# Exploring a nanobody interface on a halobacterial output domain

The nanobody in this study covers a surface of short helices and loops, edged by strands, where hydrophobic side chains and prolines lie beside acidic residues. That surface belongs to a halobacterial output domain-containing protein from Natrialba.

Target sequence: MDSKVHQRTNSTAGSTAMGQHDYDVDHTASLAVINAVSAVADRDPTELPPLYETIDPDALDALLSEQTETGVRPEVSFSYDGYAVTVVRTETQLSVEVTE

Starting nanobody (VHH): QVQLQESGGGLVQAGGSLRLSCAASGRTSSTLLMGWFRQAPGKEREFVAAIFRLSGGTKYVDSVKGRFTISRDNSKNTVYLEMNSLKPEDTAVYYCGAQDVRRIDSDLLEGVAYWGQGTQVTVSS

In silico complex, binder last:
Amino acid sequence: MDSKVHQRTNSTAGSTAMGQHDYDVDHTASLAVINAVSAVADRDPTELPPLYETIDPDALDALLSEQTETGVRPEVSFSYDGYAVTVVRTETQLSVEVTE
Amino acid sequence: QVQLQESGGGLVQAGGSLRLSCAASGRTSSTLLMGWFRQAPGKEREFVAAIFRLSGGTKYVDSVKGRFTISRDNSKNTVYLEMNSLKPEDTAVYYCGAQDVRRIDSDLLEGVAYWGQGTQVTVSS
């Protein structure tokens, strides 16, 4: 392993973990999105709709890969499983915001 | 491209214990979960246990709950299956399997994208 999931949330009722979820950059953006939405939805990742029905996972991963860093923080936003999802790549983390 | 290597199988008497290991190498950055599956002679391969890579959540087939424990070592890309109170009906080839985030399936067996070669576990009465 060597990876950690850091969750930053506002206090919420009913165990919903909406807000920002941070992941080490050695994981793909697709994996980070699935994990964050799984936590917010309180469902196993295997029970979520296939991500490819919403966004091309290979394209998402390529856009947010460390090798595309140009001093700009790439950001992608989309709807998935009824949530607004925003993914931002920093120098050290993938940050996934899940709202609504 | 994920390669899975199992180890730890063998012959044990009923009531005994074994610990299986599965080391993953290659491009593991999109691995959703790793798990153990088994196939007894003349039977179909069946799910045994799985652990999700990021959350660490676990799932087990009912027949092994309380006897088997799946765990992971974060630094080694390795999962383990600690098998206690083994029974003759646990005899099978045990396979490590991994699901990729690009191929999600609620059927844990059908979603496996990468397989190891298997390790034999034989439990004698």

All structures and binding effects described here are computed predictions, not measurements. Numbering runs sequentially along each chain and follows no antibody scheme. Each trial mutates the nanobody and is compared with the parent sequence, the best design up to that point.

## Trial 1: F52M

Phe52 in CDR2 rests against the target's Asp44, Pro45 and Thr46. Replacing it with methionine is predicted to be strongly deleterious. No reliable binding pose emerges, perhaps because a flexible chain cannot cover this loop-like stretch of surface as a flat ring does.

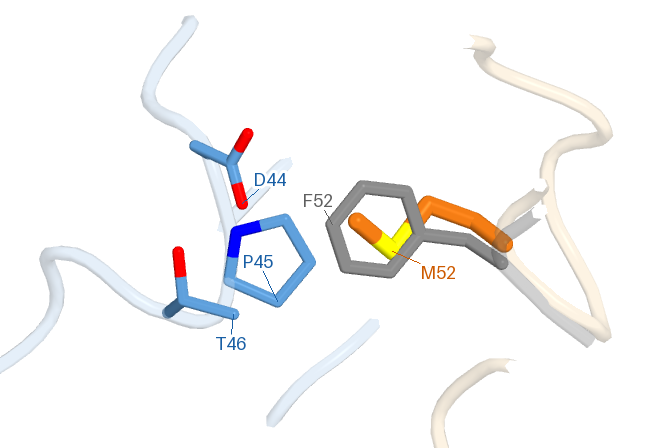
F52M beside target Asp44, Pro45 and Thr46, with the old side chain in gray, the new one in orange and target residues in blue. In every panel, a dashed line is a polar contact in that particular model; only those that persist from model to model count as bonds in the text.

## Trial 2: L32E and L33F

In CDR1, Leu32 contacts target Pro45, while Leu33 only grazes target Thr46. The double mutant comes out far behind in the prediction and cannot be placed with confidence. A charge against proline is a plausible cost, but the mutations are not separated.

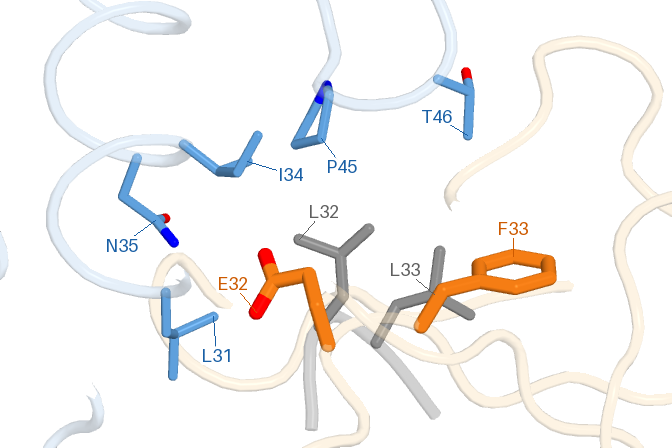
L32E and L33F with target Leu31, Ile34, Asn35, Pro45 and Thr46.

## Trial 3: L54Y

Leu54 in CDR2 nestles among the target's Tyr23, His27, Leu31 and Asn35. With tyrosine here, the modelled interaction gets much weaker. The pose becomes uncertain, suggesting that the site suits leucine's shape better than a long, rigid ring.

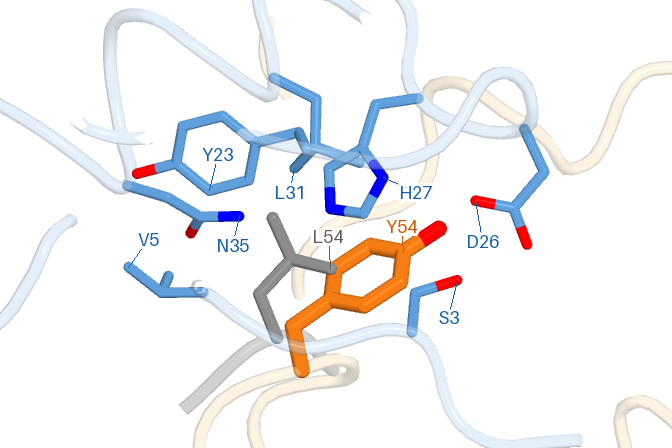
L54Y with nearby target residues, including Tyr23, His27, Leu31 and Asn35.

## Trial 4: F52W

Tryptophan replaces the phenylalanine lying over target Asp44, Pro45 and Thr46. This is computed to be highly unfavorable, leaving no dependable pose. Aromatic character alone is evidently insufficient, and the fused rings may be too broad.

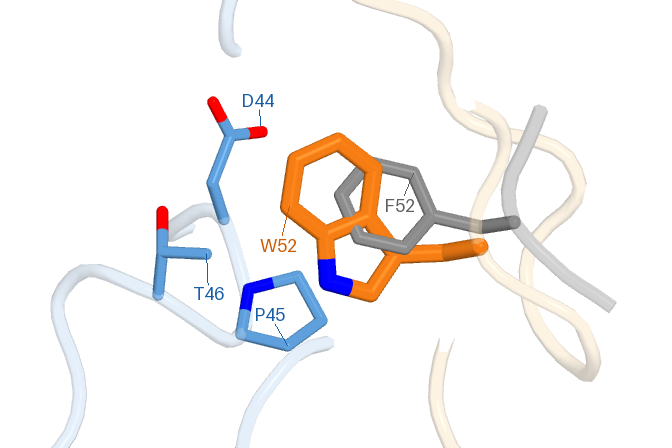
F52W beside target Asp44, Pro45 and Thr46.

## Trial 5: L108I

Leu108 in CDR3 brushes target Thr46. The swap to isoleucine is predicted to be neutral, and the parent sequence stays. Ile108 makes no consistent target contact, and the salt bridge from nanobody Arg102 to target Asp61 disappears. Position 108 is probably too peripheral for this change to matter.

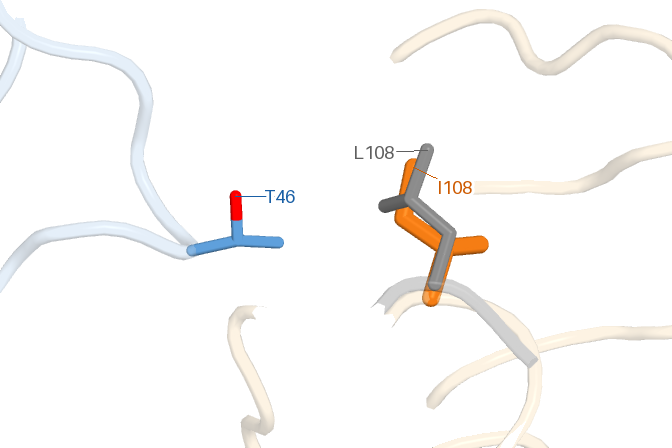
L108I near target Thr46.

## Trial 6: L32F

Leu32, the nanobody's contact with target Pro45, becomes phenylalanine. The variant falls far behind in the prediction, with no trustworthy pose. Both residues are hydrophobic, so size or shape is the likely problem.

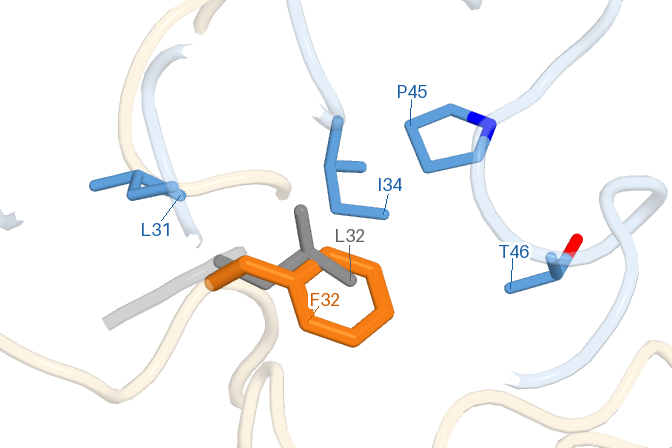
L32F with target Leu31, Ile34, Pro45 and Thr46.

## Trial 7: L54R and L108S

These mutations replace the leucine among target Tyr23, His27, Leu31 and Asn35 and the leucine skimming target Thr46. Together they are predicted to be severely deleterious. The complex cannot be modelled confidently. Position 54 is the likelier cause, given its fuller contact, but neither substitution is tested alone.

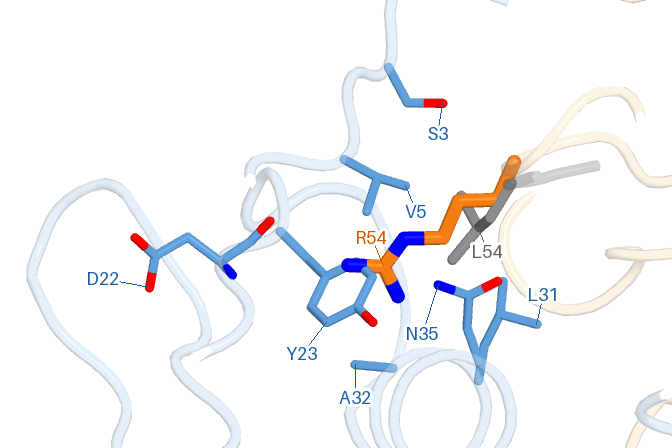
L54R, with the variant laid onto the earlier design's pose, near target Tyr23, Leu31 and Asn35.

## Trial 8: R53M and S106F

Arg53 in CDR2 has marginal contact with target His27, and Ser106 in CDR3 forms a backbone-to-backbone hydrogen bond with target Thr46. The modelled interaction gets weaker. Met53 has no stable target partner, and Phe106 only grazes Thr46. Losing the backbone bond may be the cost, though either mutation could contribute.

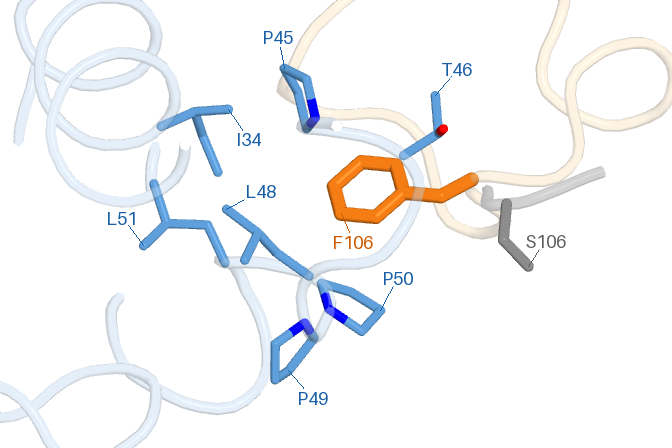
S106F, with the old binder laid onto the new pose, near target Pro45, Thr46, Leu48 and Pro49.

## Trial 9: S29L

Ser29 in CDR1 leans on target His27 and hydrogen-bonds, backbone to backbone, with target Thr28. Leucine is computed to be very unfavorable. No convincing pose remains, possibly because a bulky side chain keeps the two backbones apart.

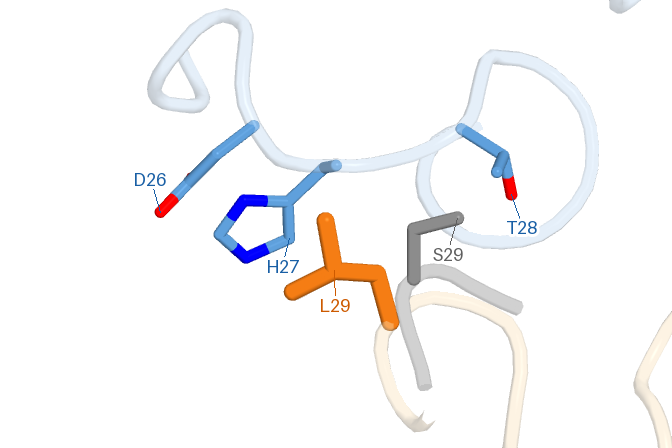
S29L beside target Asp26, His27 and Thr28.

## Trial 10: R102V and D105T

In CDR3, Arg102 forms salt bridges with target Asp58 and Asp61, while Asp105 has little contact with target Thr46. This pair comes out far behind in the prediction, and its placement is unreliable. Valine cannot pair with the aspartates, which may explain the result, although D105T is not ruled out.

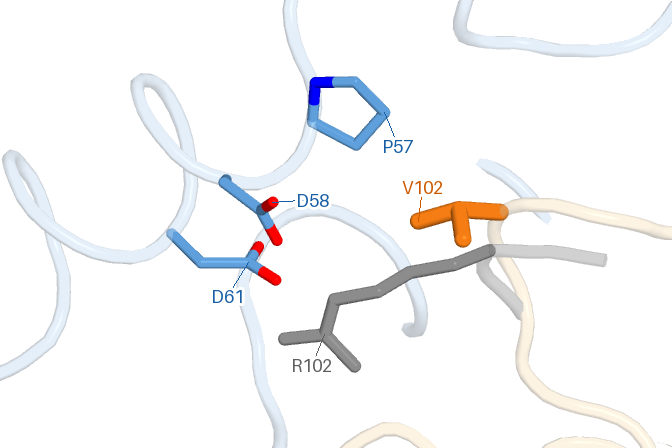
R102V with target Pro57, Asp58 and Asp61.

## Trial 11: S29G

Glycine removes the serine side chain next to target His27, where the nanobody backbone bonds to target Thr28. The mutation is predicted to be beneficial and joins the parent sequence.

Gly29 keeps the backbone pairing and adds further hydrogen bonding to Thr28, although the His27 contact and the nanobody's Arg102 bridge to target Asp61 are lost. Glycine's small size and flexibility probably let the loops meet closely, consistent with the leucine result.

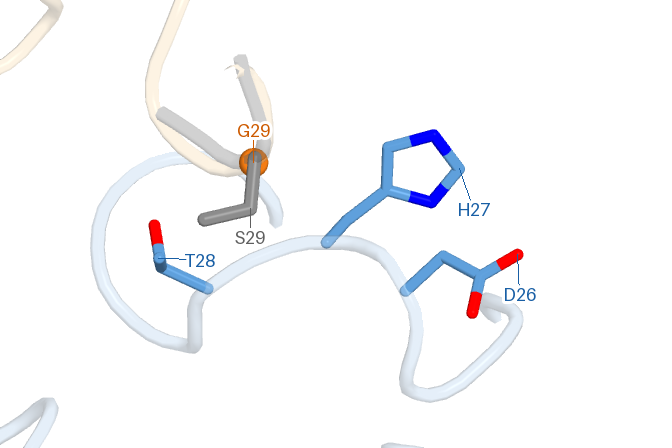
S29G beside target Asp26, His27 and Thr28.

## Trial 12: R53L

In the new parent sequence, Arg53 lightly touches target His27 and Leu31. Leucine comes out ahead in the prediction and is carried forward. It has no persistent target contact, so the contacts do not explain the gain.

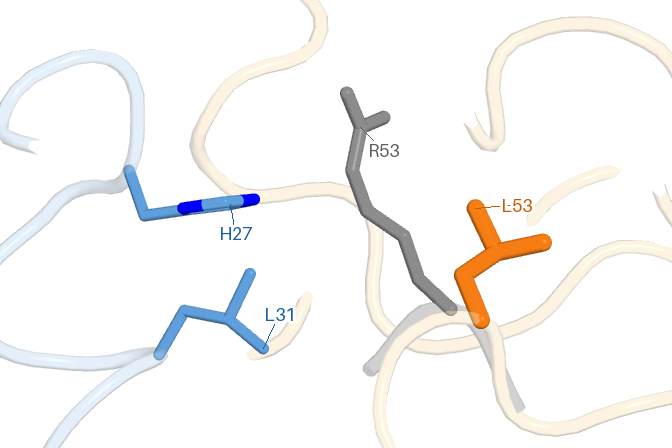
R53L near target His27 and Leu31.

## Trial 13: T31I

The nanobody's Thr31, in CDR1, just reaches the target's Leu31. Isoleucine is predicted to be neutral and is not adopted. Its contact is equally faint, so the added hydrophobic surface probably goes unused.

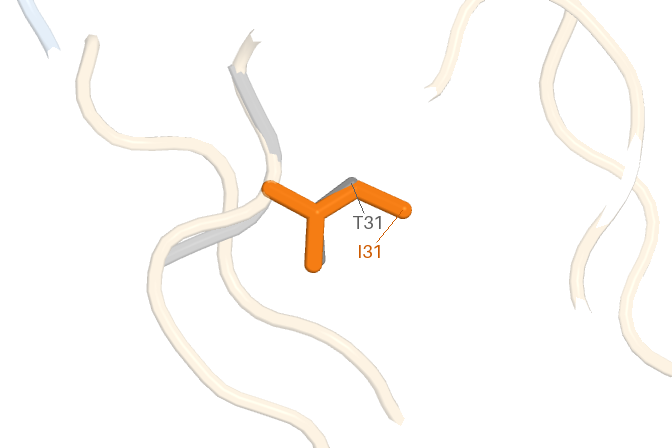
T31I, with no target residue close enough to be drawn.

## Trial 14: F52Y and I104Q

Phe52 covers target Asp44, Pro45 and Thr46, while Ile104 in CDR3 sits against target Ile34 and Thr46. With tyrosine and glutamine in their places, the modelled interaction gets stronger, and both enter the parent sequence.

Tyr52 retains the ring's contacts and adds a hydrogen bond to Thr46. Gln104 lies against target Ile34 and Pro50, hydrogen-bonding to target Tyr80 and the backbone of target Pro45, Pro49 and Leu51. Elsewhere, nanobody Lys59 gains a salt bridge to target Glu47. Nanobody Arg102 shifts its packing from target Pro57 to Asp58 and recovers its bridge to Asp61.

Glutamine's amide both donates and accepts hydrogen bonds, so it may satisfy polar groups that isoleucine cannot. Neither mutation is tested alone, and the credit belongs to the pair.

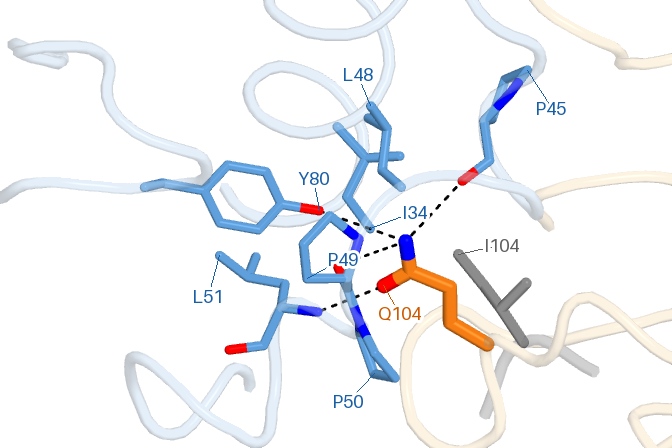
I104Q with nearby target residues, including Ile34, Pro45, Pro49, Pro50, Leu51 and Tyr80.

## Trial 15: L32W and L54T

Nanobody Leu32 now contacts target Leu31, Ile34 and Pro45, and Leu54 still sits among target Tyr23, His27, Leu31 and Asn35. The combination is computed to be strongly unfavorable.

Trp32 trades Leu31 for target Thr46. Thr54 hydrogen-bonds to Asn35 but loses its other neighbors. The nanobody also loses the Lys59 bridge to target Glu47, the Gln104 contact with target Ile34 and the Ser106 backbone bond to target Thr46. Extra bulk at 32 and an underfilled site at 54 could both contribute.

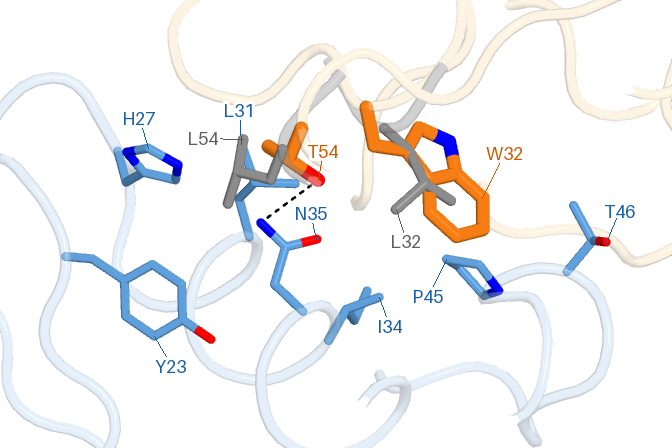
L32W and L54T with target Tyr23, His27, Leu31, Ile34, Asn35, Pro45 and Thr46.

## Trial 16: G29S and Q104Y

Gly29, bonded to target Thr28, reverts to serine, and tyrosine replaces Gln104 in its network with target Pro45, Pro49, Leu51 and Tyr80. The variant comes out behind in the prediction.

Ser29 keeps the backbone bond. Tyr104 adds packing with target Thr46 and Pro49 and preserves the hydrogen bonds except that to Pro45. Nanobody Ser106 now contacts target Glu47, but Lys59 loses its bridge there. Undoing the earlier glycine gain may account for the decline, so tyrosine's own effect is unclear.

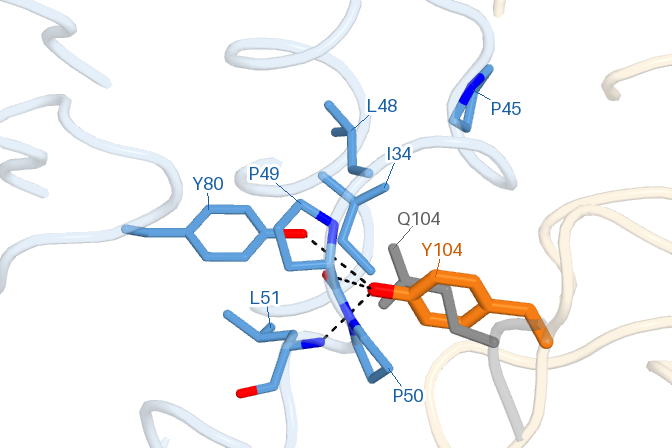
Q104Y with nearby target residues, including Ile34, Pro45, Pro49, Pro50, Leu51 and Tyr80.

## Trial 17: K59Y and V101Y

Lys59 in CDR2 pairs with target Asp44 and Glu47, and Val101 in CDR3 rests on target Ser30, Leu31 and Ile34. With tyrosine at both positions, the modelled interaction gets far weaker.

Tyr59 meets target Lys4 and His6 instead of the acids. Tyr101 keeps valine's contacts, reaches target Pro57 and hydrogen-bonds to target Thr28 and Asp61. Meanwhile, nanobody Gly29 and Ser30 lose their hold on Thr28, and Leu32 leaves target Leu31. The new contacts apparently cannot offset the lost charge pairing and CDR1 contacts.

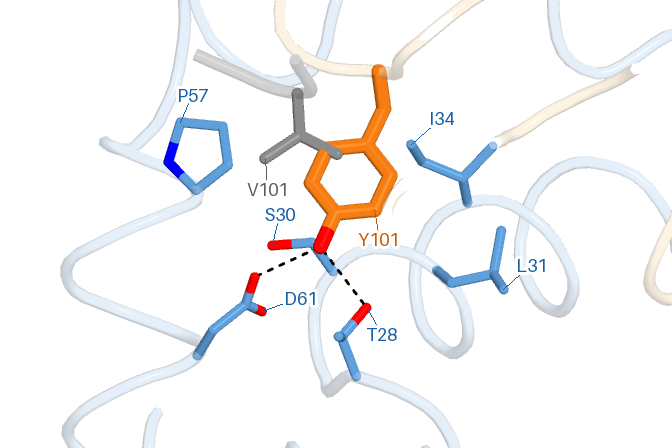
V101Y with target Thr28, Ser30, Leu31, Ile34, Pro57 and Asp61.

## Trial 18: Y52R

Tyr52 lies over target Asp44, Pro45 and Thr46, hydrogen-bonding to the last. Arginine is predicted to be deleterious.

Arg52 forms a salt bridge with Asp44 and touches Pro45, but loses Thr46. Nanobody Lys59 gives up its bridges to target Asp44 and Glu47, and Gln104 its bond to target Pro49. Arginine seems to displace an existing charge partner while sacrificing the ring's fit.

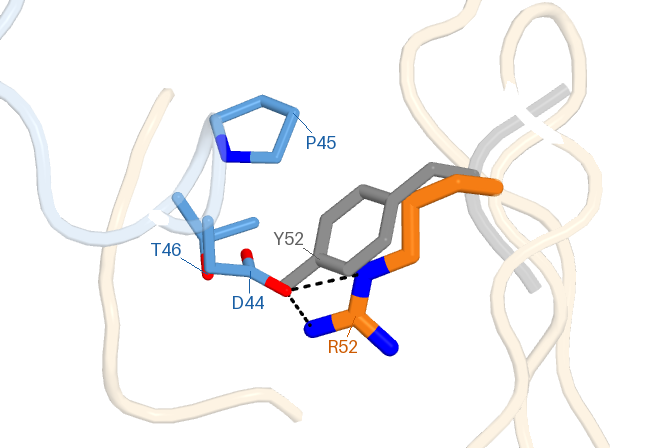
Y52R beside target Asp44, Pro45 and Thr46.

## The final design

The best design is the one from trial 14, carrying S29G, F52Y, R53L and I104Q. It comes out far ahead of the starting nanobody in the prediction, with a confidently modelled interface.

Final sequence: QVQLQESGGGLVQAGGSLRLSCAASGRTGSTLLMGWFRQAPGKEREFVAAIYLLSGGTKYVDSVKGRFTISRDNSKNTVYLEMNSLKPEDTAVYYCGAQDVRRQDSDLLEGVAYWGQGTQVTVSS

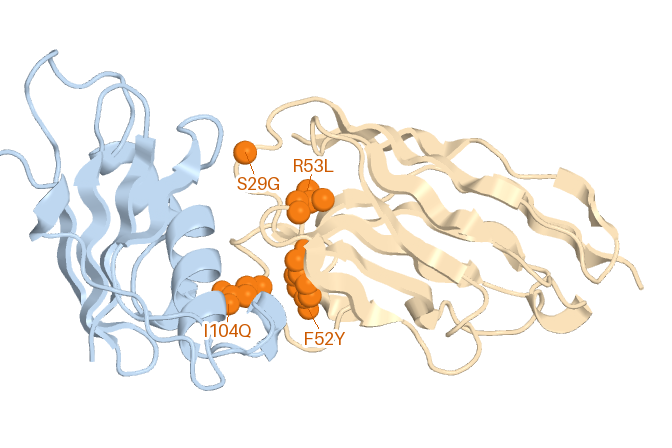
The final complex, with the target in pale blue, the nanobody in pale orange and side chains that differ from the start as orange spheres.

## What this target wants from a binder

The predictions favor compact hydrophobic residues over the target's Leu31 and Ile34 region: leucine at nanobody positions 32 and 54, and valine at 101. Position 52 suits a single aromatic ring over target Asp44 to Thr46. Tyrosine there is favored in combination with Gln104, whose amide reaches the target's backbone and Tyr80.

The favored designs also keep Lys59 facing target Asp44 and Glu47, Arg102 facing target Asp58 and Asp61, and backbone bonds from Gly29 to target Thr28 and from Ser106 to target Thr46. Leucine is preferred to arginine at 53 for reasons the contacts leave open, while isoleucine at 31 or 108 makes little predicted difference.

The predictions argue against bulk at 29, aromatic rings at 32 or 54, and methionine, tryptophan or arginine at 52. They also caution against removing the positive charges at 59 and 102, although that evidence comes only from paired mutations.